Interviewer: Which surface does this nanobody cover on its target, an IclR family transcriptional regulator from Pseudomonadota?

The target sequence is: MDEKKSAVLGTQSASKILRLLKIVAAHHAQGIRLKELIEASRIDKSTAHRLLACLLEEGFVERVGESKVYRLGIEPLQWGFSSAGMDALSERFRPMLMRLARISNDAVFLMVRSGDHVVCLSRVEGDHTTRAYVVEVGMRRLLGASAAGIAIMAQLPESEVDAMLQRHEAEYARQRVTIAELRGQVSRARSAGYSETRNVRIDADGVGCAFALTENYWAGISIAVAKHRSTPERLKELATLLLKEVAQVQAA

The starting nanobody is: QVQLQESGGGLVQAGGSLRLSCAASGSLSNVLRIGWYRQAPGKQRELVAVIIGGAPIYADSVKGRFTISRDNAKNTVYLQMDSLRPEDTAVYYCNALILDPDVHNYWGQGTQVTVSS

Predicted structure:
């Protein structure tokens, strides 16, 4: 890990402690020895000891037995338990995902909104899943970078959507899509009730549909279709299937 | 803000027809989804027919027999139910999902449809 100064003035100590925590997290399975942690962090030894002591005191890091090996403590692991309801929610929708994957023979994803991103909660593959489109459970994507995300934004006030897109303009530009194009996609999704994405960077197109997962969480289901099978008629057929399934889950 | 009132339910012989109406009071700007669900005794509420983006979507069990339509001037959505079967017996609910400015999910009180054999 390179030694970089924080872009936010006055937060260098916070950046250093987070850097230590990230290294410990990356080595959680087997742990990391103190010497290796200090070397990887590129933080001076006395500062690293002090910050690690803070992480130990706060329960974010723990020592493995009596060794000089460290791993994540109970606090960040407890956060995972607090979100355990998401596993139950993904199992609730698994039959629907399996039906969609069987009928479409394409990959189907359940995505949940987290701020300006979506997180993949579940995926089911069909026989024709393209190897170029790889979204794993737990992977995060910007809302505008996925069909599920576009469909979710179509459920939100226009001012909120505008703010979200503007916050990430540079990242969208790196993906070769403009804010204007994204607004157009959201507008069409709002009008149609489903989203459609055509991604020139990967060999897959997508359709997506959104629903309220709970009072506080928006979710989307998307189907990724290999471009060679992605006719306008096919995408509309898949969108119709998605709309029906989503309307069923919205029974209160 | 929005109140939904169903009407048109009742008792009908198998093979017969009914037309349900759902009148909405209040603003129906930015309607994301509007239509009908039903609930038979001891069962979960299930989709019957909805309109999303101007397009009707039907449950498989009613496709070809039921027709959903919307009259925007009257703020009313209709469900024409033909070739009724005893299995269609349920309380039918009108539902509207509206963005204004947040999403709101409105349900009517329900209207009973009973199909005798």
């Amino acid at each position: 890990m390179d030694e970089k100064k924080s872009a936010v003035l006055g937060t260098q100590s916070a950046s250093k402690i987070l850097r230590l925590l990230k290294i410990v997290a990356a080595h959680h399975a087997q742990g990391i020895r103190l010497k290796e942690l200090i070397e990887a962090s590129r933080i001076d030894k006395s500062t690293a000891h002090r910050l690690l002591a803070c992480l130990l005191e706060e329960g974010f890091v723990e020592r493995v037995g009596e060794s000089k090996v460290y791993r994540l403590g109970i606090e960040p692991l407890q956060w995972g338990f607090s979100s355990a309801g998401m596993d139950a929610l993904s199992e609730r929708f698994r039959p629907m995902l399996m039906r969609l994957a069987r009928i479409s023979n394409d990959a189907v994803f359940l995505m949940v909104r987290s701020g300006d991103h979506v997180v993949c909660l579940s995926r089911v593959e069909g026989d024709h899943t393209t190897r170029a489109y790889v979204v794993e459970v737990g992977m995060r994507r910007l809302l505008g970078a996925s069909a599920a995300g576009i469909a979710i934004m179509a459920q939100l006030p226009e001012s909120e959507v505008d703010a979200m897109l503007q916050r990430h303009e540079a990242e969208y530009a790196r993906q070769r899509v403009t804010i204007a194009e994204l607004r157009g996609q959201v507008s069409r999704a709002r009008s149609a009730g489903y989203s459609e994405t055509r991604n020139v960077r990967i060999d897959a197109d997508g359709v997506g549909c959104a629903f309220a997962l709970t009072e506080n969480y928006w979710a989307g289901i998307s189907i990724a279709v290999a471009k060679h099978r992605s006719t306008p008629e096919r995408l509309k057929e898949l969108a119709t299937l998605l709309l029906k399934e989503v309307a069923q889950v919205q029974a209160a | 803000q929005v109140q939904l009132q169903e009407s048109g339910g009742g008792l009908v012989q198998a093979g017969g027809s009914l037309r349900l109406s759902c009148a909405a009071s209040g603003s129906l700007s930015n309607v994301l989804r509007i239509g009908w669900y039903r609930q038979a005794p001891g069962k979960q509420r299930e989709l019957v027919a909805v309109i999303i983006g101007g397009a009707p979507i039907y449950a498989d069990s009613v496709k070809g027999r039921f027709t959903i339509s919307r009259d925007n001037a009257k703020n009313t959505v209709y469900l024409q139910m033909d070739s009724l079967r005893p299995e269609d017996t349920a309380v039918y609910y009108c539902n509207a999902l509206i963005l204004d400015p947040d999403v709101h999910n409105y349900w009517g009180q329900g209207t009973q449809v009973t199909v005798s054999s």

Designer: Mainly the target's last helix, around Leu243 to Ala251, plus patches near Arg190, Pro157 and Trp218. Numbering runs sequentially along each chain, not by an antibody scheme. All structures and outcomes here are computed, and none has been measured.

Interviewer: The first trial is Arg33Pro, in the binder's CDR1, where arginine rests against the target's Gln250. What happens?

Designer: It is a poorer predicted binder than the start, with no reliable placement on the target. Proline may distort the backbone here.

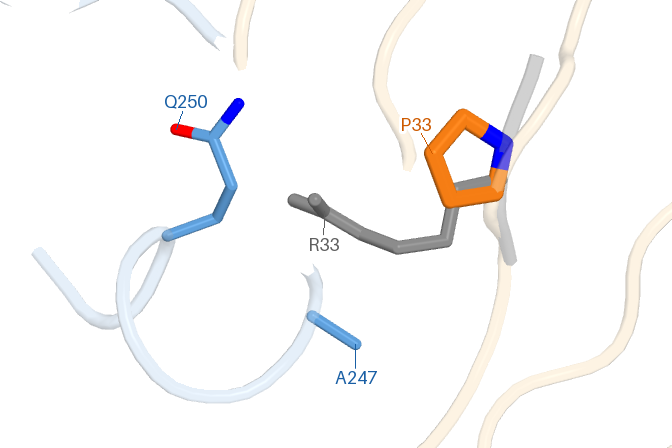
Arg33Pro is laid onto the earlier pose near Ala247 and Gln250, with the old side chain gray, the new one orange and target residues blue. Each close-up shows one of several predicted models, with close polar atoms joined by dashes; some don't hold up in repeat predictions, and the text doesn't count them.

Interviewer: And Arg33Phe+Pro101Ala? The binder's Pro101, in CDR3, grazes the target's Pro157.

Designer: Computed binding goes down, and the pose is uncertain. An awkward aromatic ring or a looser loop could be responsible.

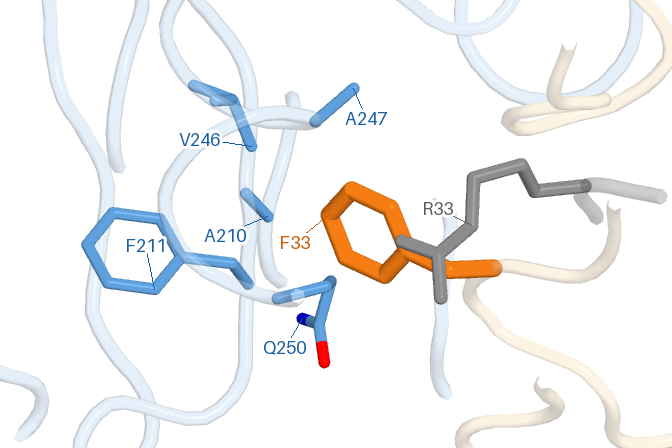
Arg33Phe is shown with target residues including Phe211, Val246 and Gln250.

Interviewer: Next is Gly53Ala+Leu99Asn. Gly53, in CDR2, brushes the target's Ser191 and Ala192, while Leu99, in CDR3, lies against its Arg190.

Designer: The calculation disfavors the pair and finds no dependable pose. Asparagine may give up useful nonpolar contact, but this trial cannot separate the substitutions.

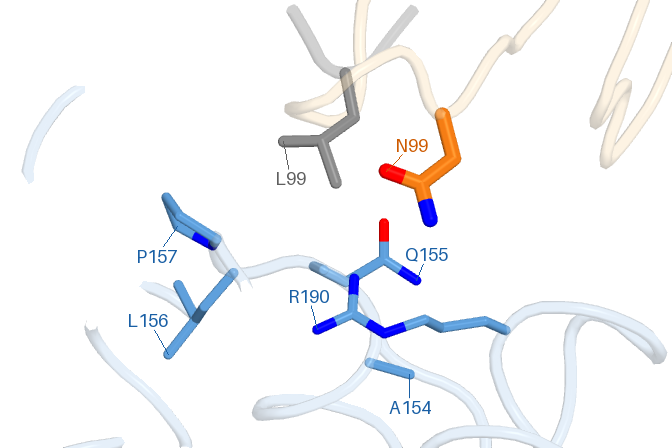
Leu99Asn is shown with the target's Gln155, Leu156, Pro157 and Arg190.

Interviewer: What about Arg33Gln, again replacing the arginine against the target's Gln250?

Designer: It is a far better predicted binder and becomes the current lead. Glutamine only skims the target's Ala247 and Gln250, while the binder's Arg45 gains a hydrogen bond to the backbone of Ala251. A smaller, neutral side chain may let the helix settle closer, without the rigidity of proline or phenylalanine.

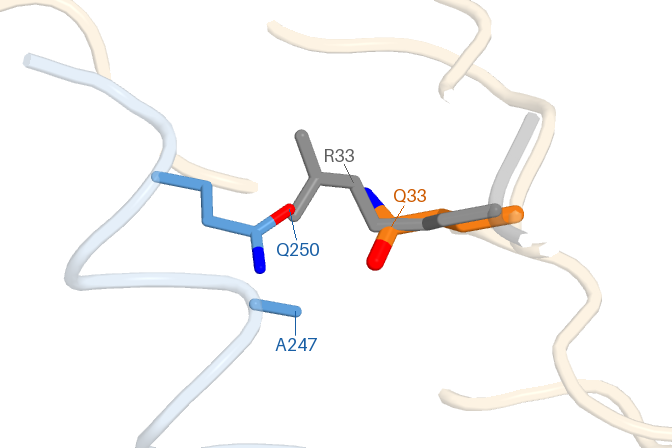
Arg33Gln is shown with the target's Ala247 and Gln250.

Interviewer: On that lead, how does Ile52Leu fare? This CDR2 isoleucine sits against the target's Leu243.

Designer: It is predicted to be very damaging, and no trustworthy pose emerges. Both residues are hydrophobic and equal in size, so isoleucine's branching near the backbone probably matters.

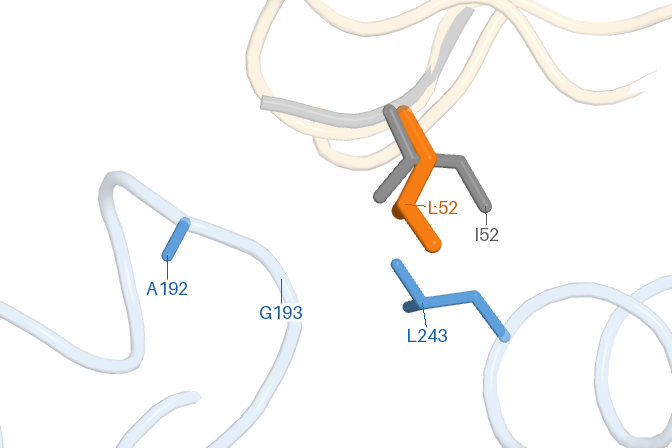
Ile52Leu is laid onto the earlier pose near the target's Ala192, Gly193 and Leu243.

Interviewer: Then Ala55Asn, in CDR2, where alanine makes no consistent contact with the target?

Designer: That is computed to be favorable and joins Arg33Gln in the current lead. Asparagine lightly touches the target's Ala192 and Lys236, though the binder's Leu47 loses its backbone hydrogen bond to Gln248. A longer polar group may suit this edge, but such light contacts explain little.

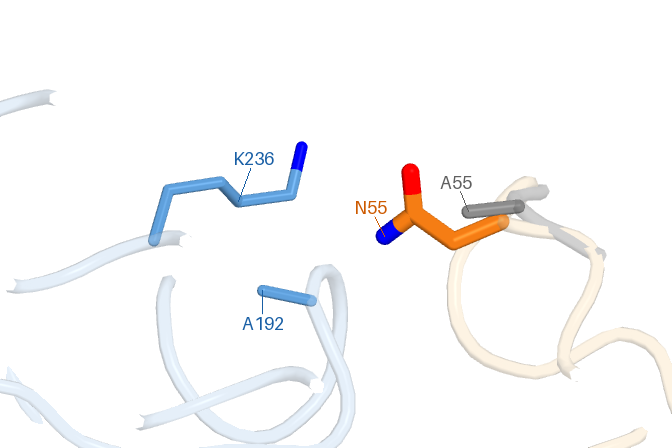
Ala55Asn is shown with the target's Ala192 and Lys236.

Interviewer: What does Gly53Ala do alone, where glycine brushes the target's Ser191 and Ala192?

Designer: Computed binding goes down sharply. Alanine presses on Ala192 and the binder's Tyr37 gains contact with Gln250, but in CDR3, Leu99 loses the target's Arg190 and Val103 loses Gln155. Even a methyl group may shift the binder enough to weaken contacts elsewhere.

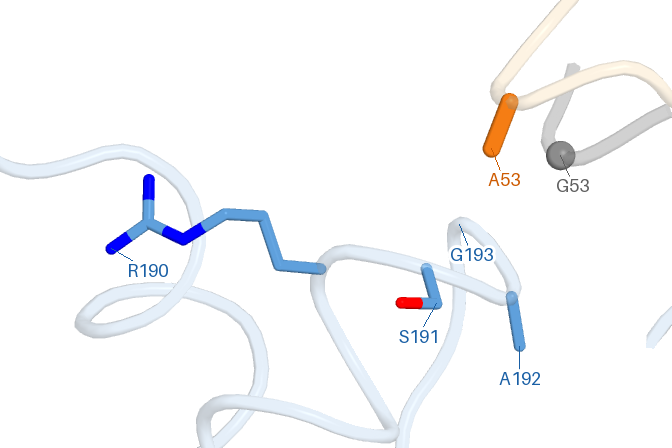
Gly53Ala is shown with the target's Arg190, Ser191, Ala192 and Gly193.

Interviewer: And Pro101Ser? In the current lead, this proline nestles against the target's Pro157.

Designer: It is disfavored by the calculation. Serine keeps only faint contact with Pro157. The binder's Leu32, Tyr37 and Asn55 gain contacts, but Leu99 and Val103 again lose the target's Arg190 and Gln155. Losing the ring may loosen CDR3.

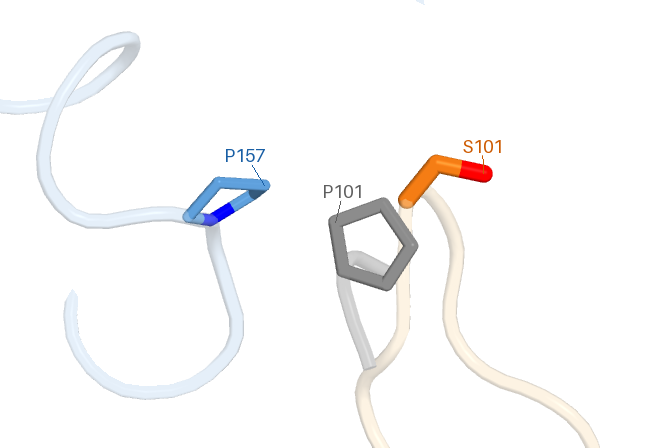
Pro101Ser is shown with the target's Pro157.

Interviewer: How about Ile52Pro, replacing the isoleucine against the target's Leu243?

Designer: It is a much poorer predicted binder. Proline has no lasting target contact, and the pose moves. New contacts form, but the binder's Arg45 loses its hydrogen bond, Leu47 leaves the target's Ala247, and Leu99 leaves Arg190. Isoleucine's fit against Leu243 seems to hold the binder in register.

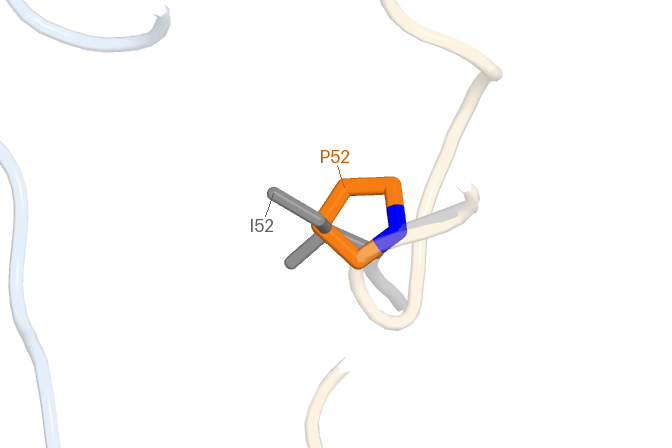
Ile52Pro is shown with the old binder laid onto the new pose and no target residue close enough to draw.

Interviewer: Next is Ile57Tyr. This CDR2 isoleucine lies across the target's Leu243 and Lys244.

Designer: That is computed to be strongly unfavorable, with the binder's placement left uncertain. Tyrosine may be too bulky to lie as closely along the helix.

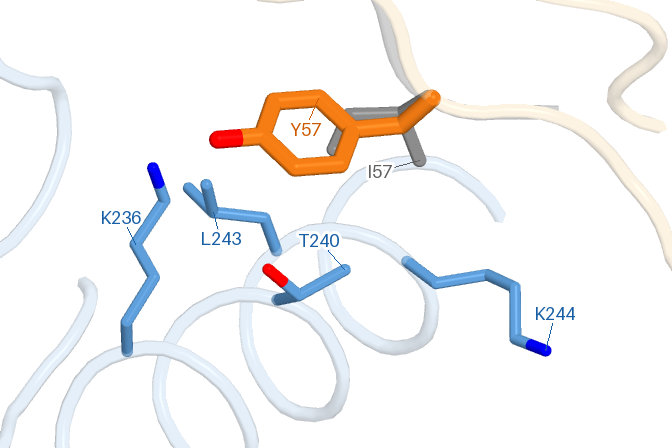
Ile57Tyr is laid onto the earlier pose near the target's Lys236, Thr240, Leu243 and Lys244.

Interviewer: And Ile52Phe, at the binder's contact with the target's Leu243?

Designer: The calculation heavily disfavors it and yields no convincing pose. Taken with leucine and proline, this suggests that the site needs a particular shape as well as hydrophobicity.

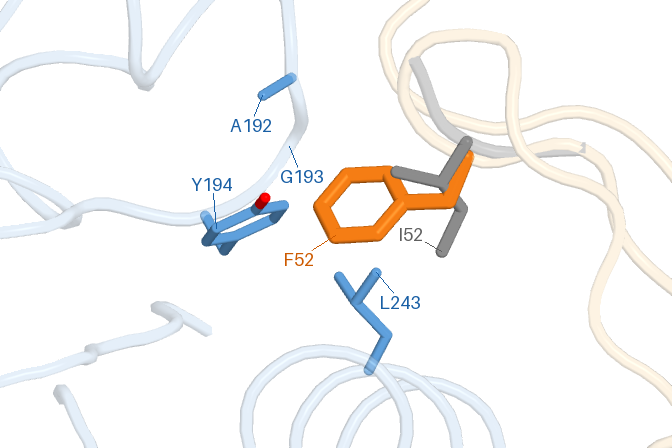
Ile52Phe is laid onto the earlier pose near the target's Ala192, Gly193, Tyr194 and Leu243.

Interviewer: What about Val50Ser, in CDR2, where valine just reaches the target's Ala247?

Designer: Computed binding drops steeply, and the pose is unreliable. So faint a contact hardly explains that. Valine may support neighboring binder side chains in a way that small, polar serine cannot.

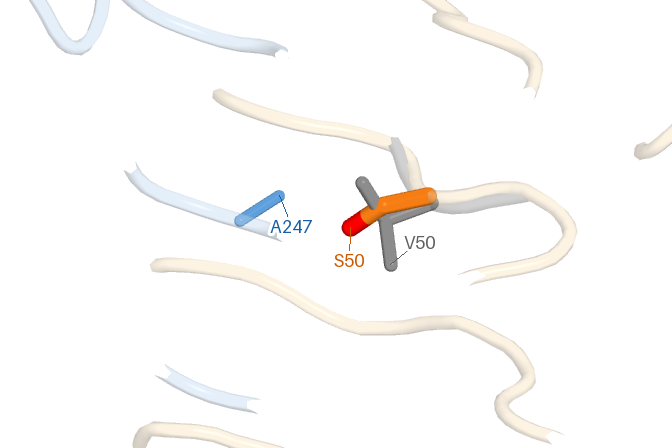
Val50Ser is laid onto the earlier pose near the target's Ala247.

Interviewer: Then Asn55Pro, replacing the asparagine that skims the target's Ala192 and Lys236?

Designer: It is predicted to be highly damaging, with no clear binding arrangement. Proline cannot donate a hydrogen bond and may force the CDR2 turn out of shape.

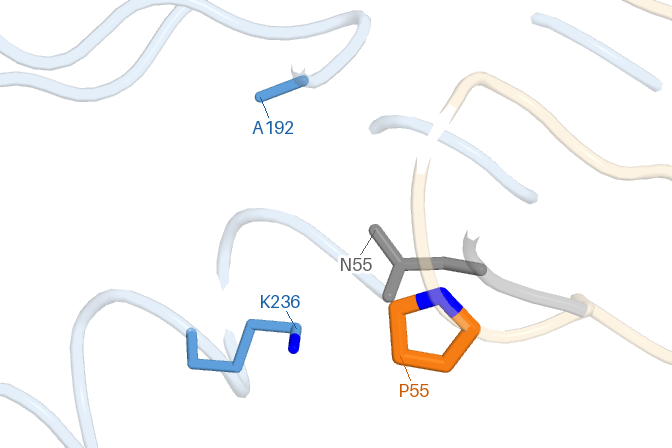
Asn55Pro is laid onto the earlier pose near the target's Ala192 and Lys236.

Interviewer: How does Pro101Asp+Asp102Lys fare? Pro101 rests on the target's Pro157, and the binder's Asp102 is near the target's Glu160, also negatively charged.

Designer: The pair is predicted to be advantageous and enters the current lead. Asp101 only grazes Pro157 and Lys102 makes no persistent contact, while the binder's Tyr37 and Leu97 gain contact with Gln250. Relieving repulsion from Glu160 may outweigh losing the proline, but neither substitution is tested alone.

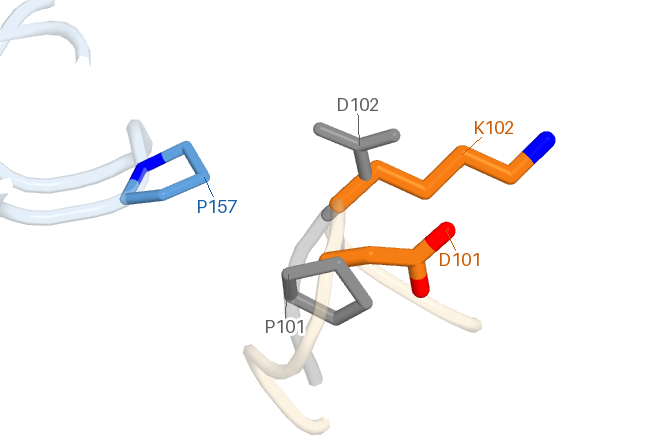
Pro101Asp+Asp102Lys is shown with the target's Pro157.

Interviewer: And Gly53Ala+His104Tyr? Gly53 lightly touches the target's Ser191 to Gly193, and His104, in CDR3, has no regular contact.

Designer: This is a poorer predicted binder. Alanine skims Arg190 to Gly193, and tyrosine stays clear of the target. The binder's Lys102 gains Glu215 and Val103 gains Ala212, but Leu99 loses Gln155, Leu156 and Arg190. That resembles Gly53Ala alone, although tyrosine's share is unknown.

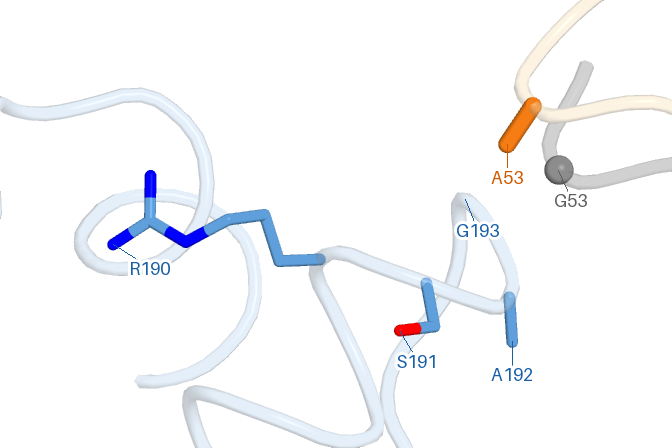
Gly53Ala is shown with the target's Arg190, Ser191, Ala192 and Gly193.

Interviewer: Which design comes out best overall?

Designer: The one carrying Arg33Gln+Ala55Asn+Pro101Asp+Asp102Lys. It is a far better predicted binder than the start, with a confidently modelled interface.

Its sequence is: QVQLQESGGGLVQAGGSLRLSCAASGSLSNVLQIGWYRQAPGKQRELVAVIIGGNPIYADSVKGRFTISRDNAKNTVYLQMDSLRPEDTAVYYCNALILDDKVHNYWGQGTQVTVSS

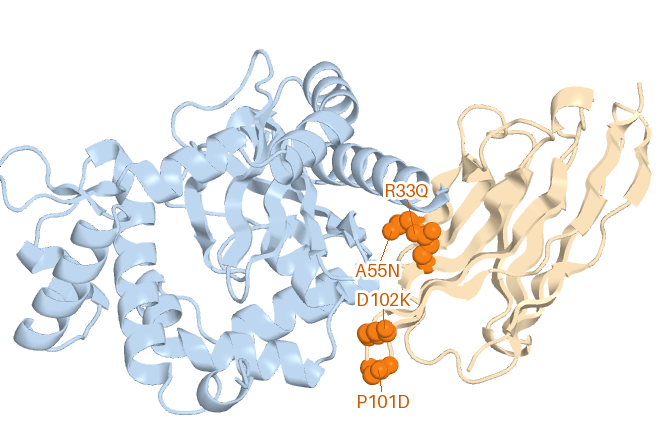
The final complex is shown with the target pale blue, the binder pale orange and side chains that differ from the start as orange spheres.

Interviewer: So what does this target want from a binder?

Designer: The predictions favor branched hydrophobic side chains along its last helix: the binder's Ile52 on Leu243, Ile57 on Leu243 and Lys244, Leu47 on Ala247 and Gln248, and Leu97 on Gln250, with Val50 nearby. Polar groups add anchors. The binder's Tyr37, Arg45 and Asn55 hydrogen-bond to the target backbone at Ala247, Ala251 and Ala192, respectively, and Asp60 forms a salt bridge with Lys244. In CDR3, Leu99 covers the target's Gln155 to Pro157 and Arg190, while Val103 meets Gln155 and Trp218.

They also favor neutral glutamine at binder position 33, glycine at 53 and, more tentatively, no negative charge at 102. They argue against proline at 33, 52 or 55, aromatic rings at 52 or 57, serine at 50 or 101, and even leucine in place of Ile52.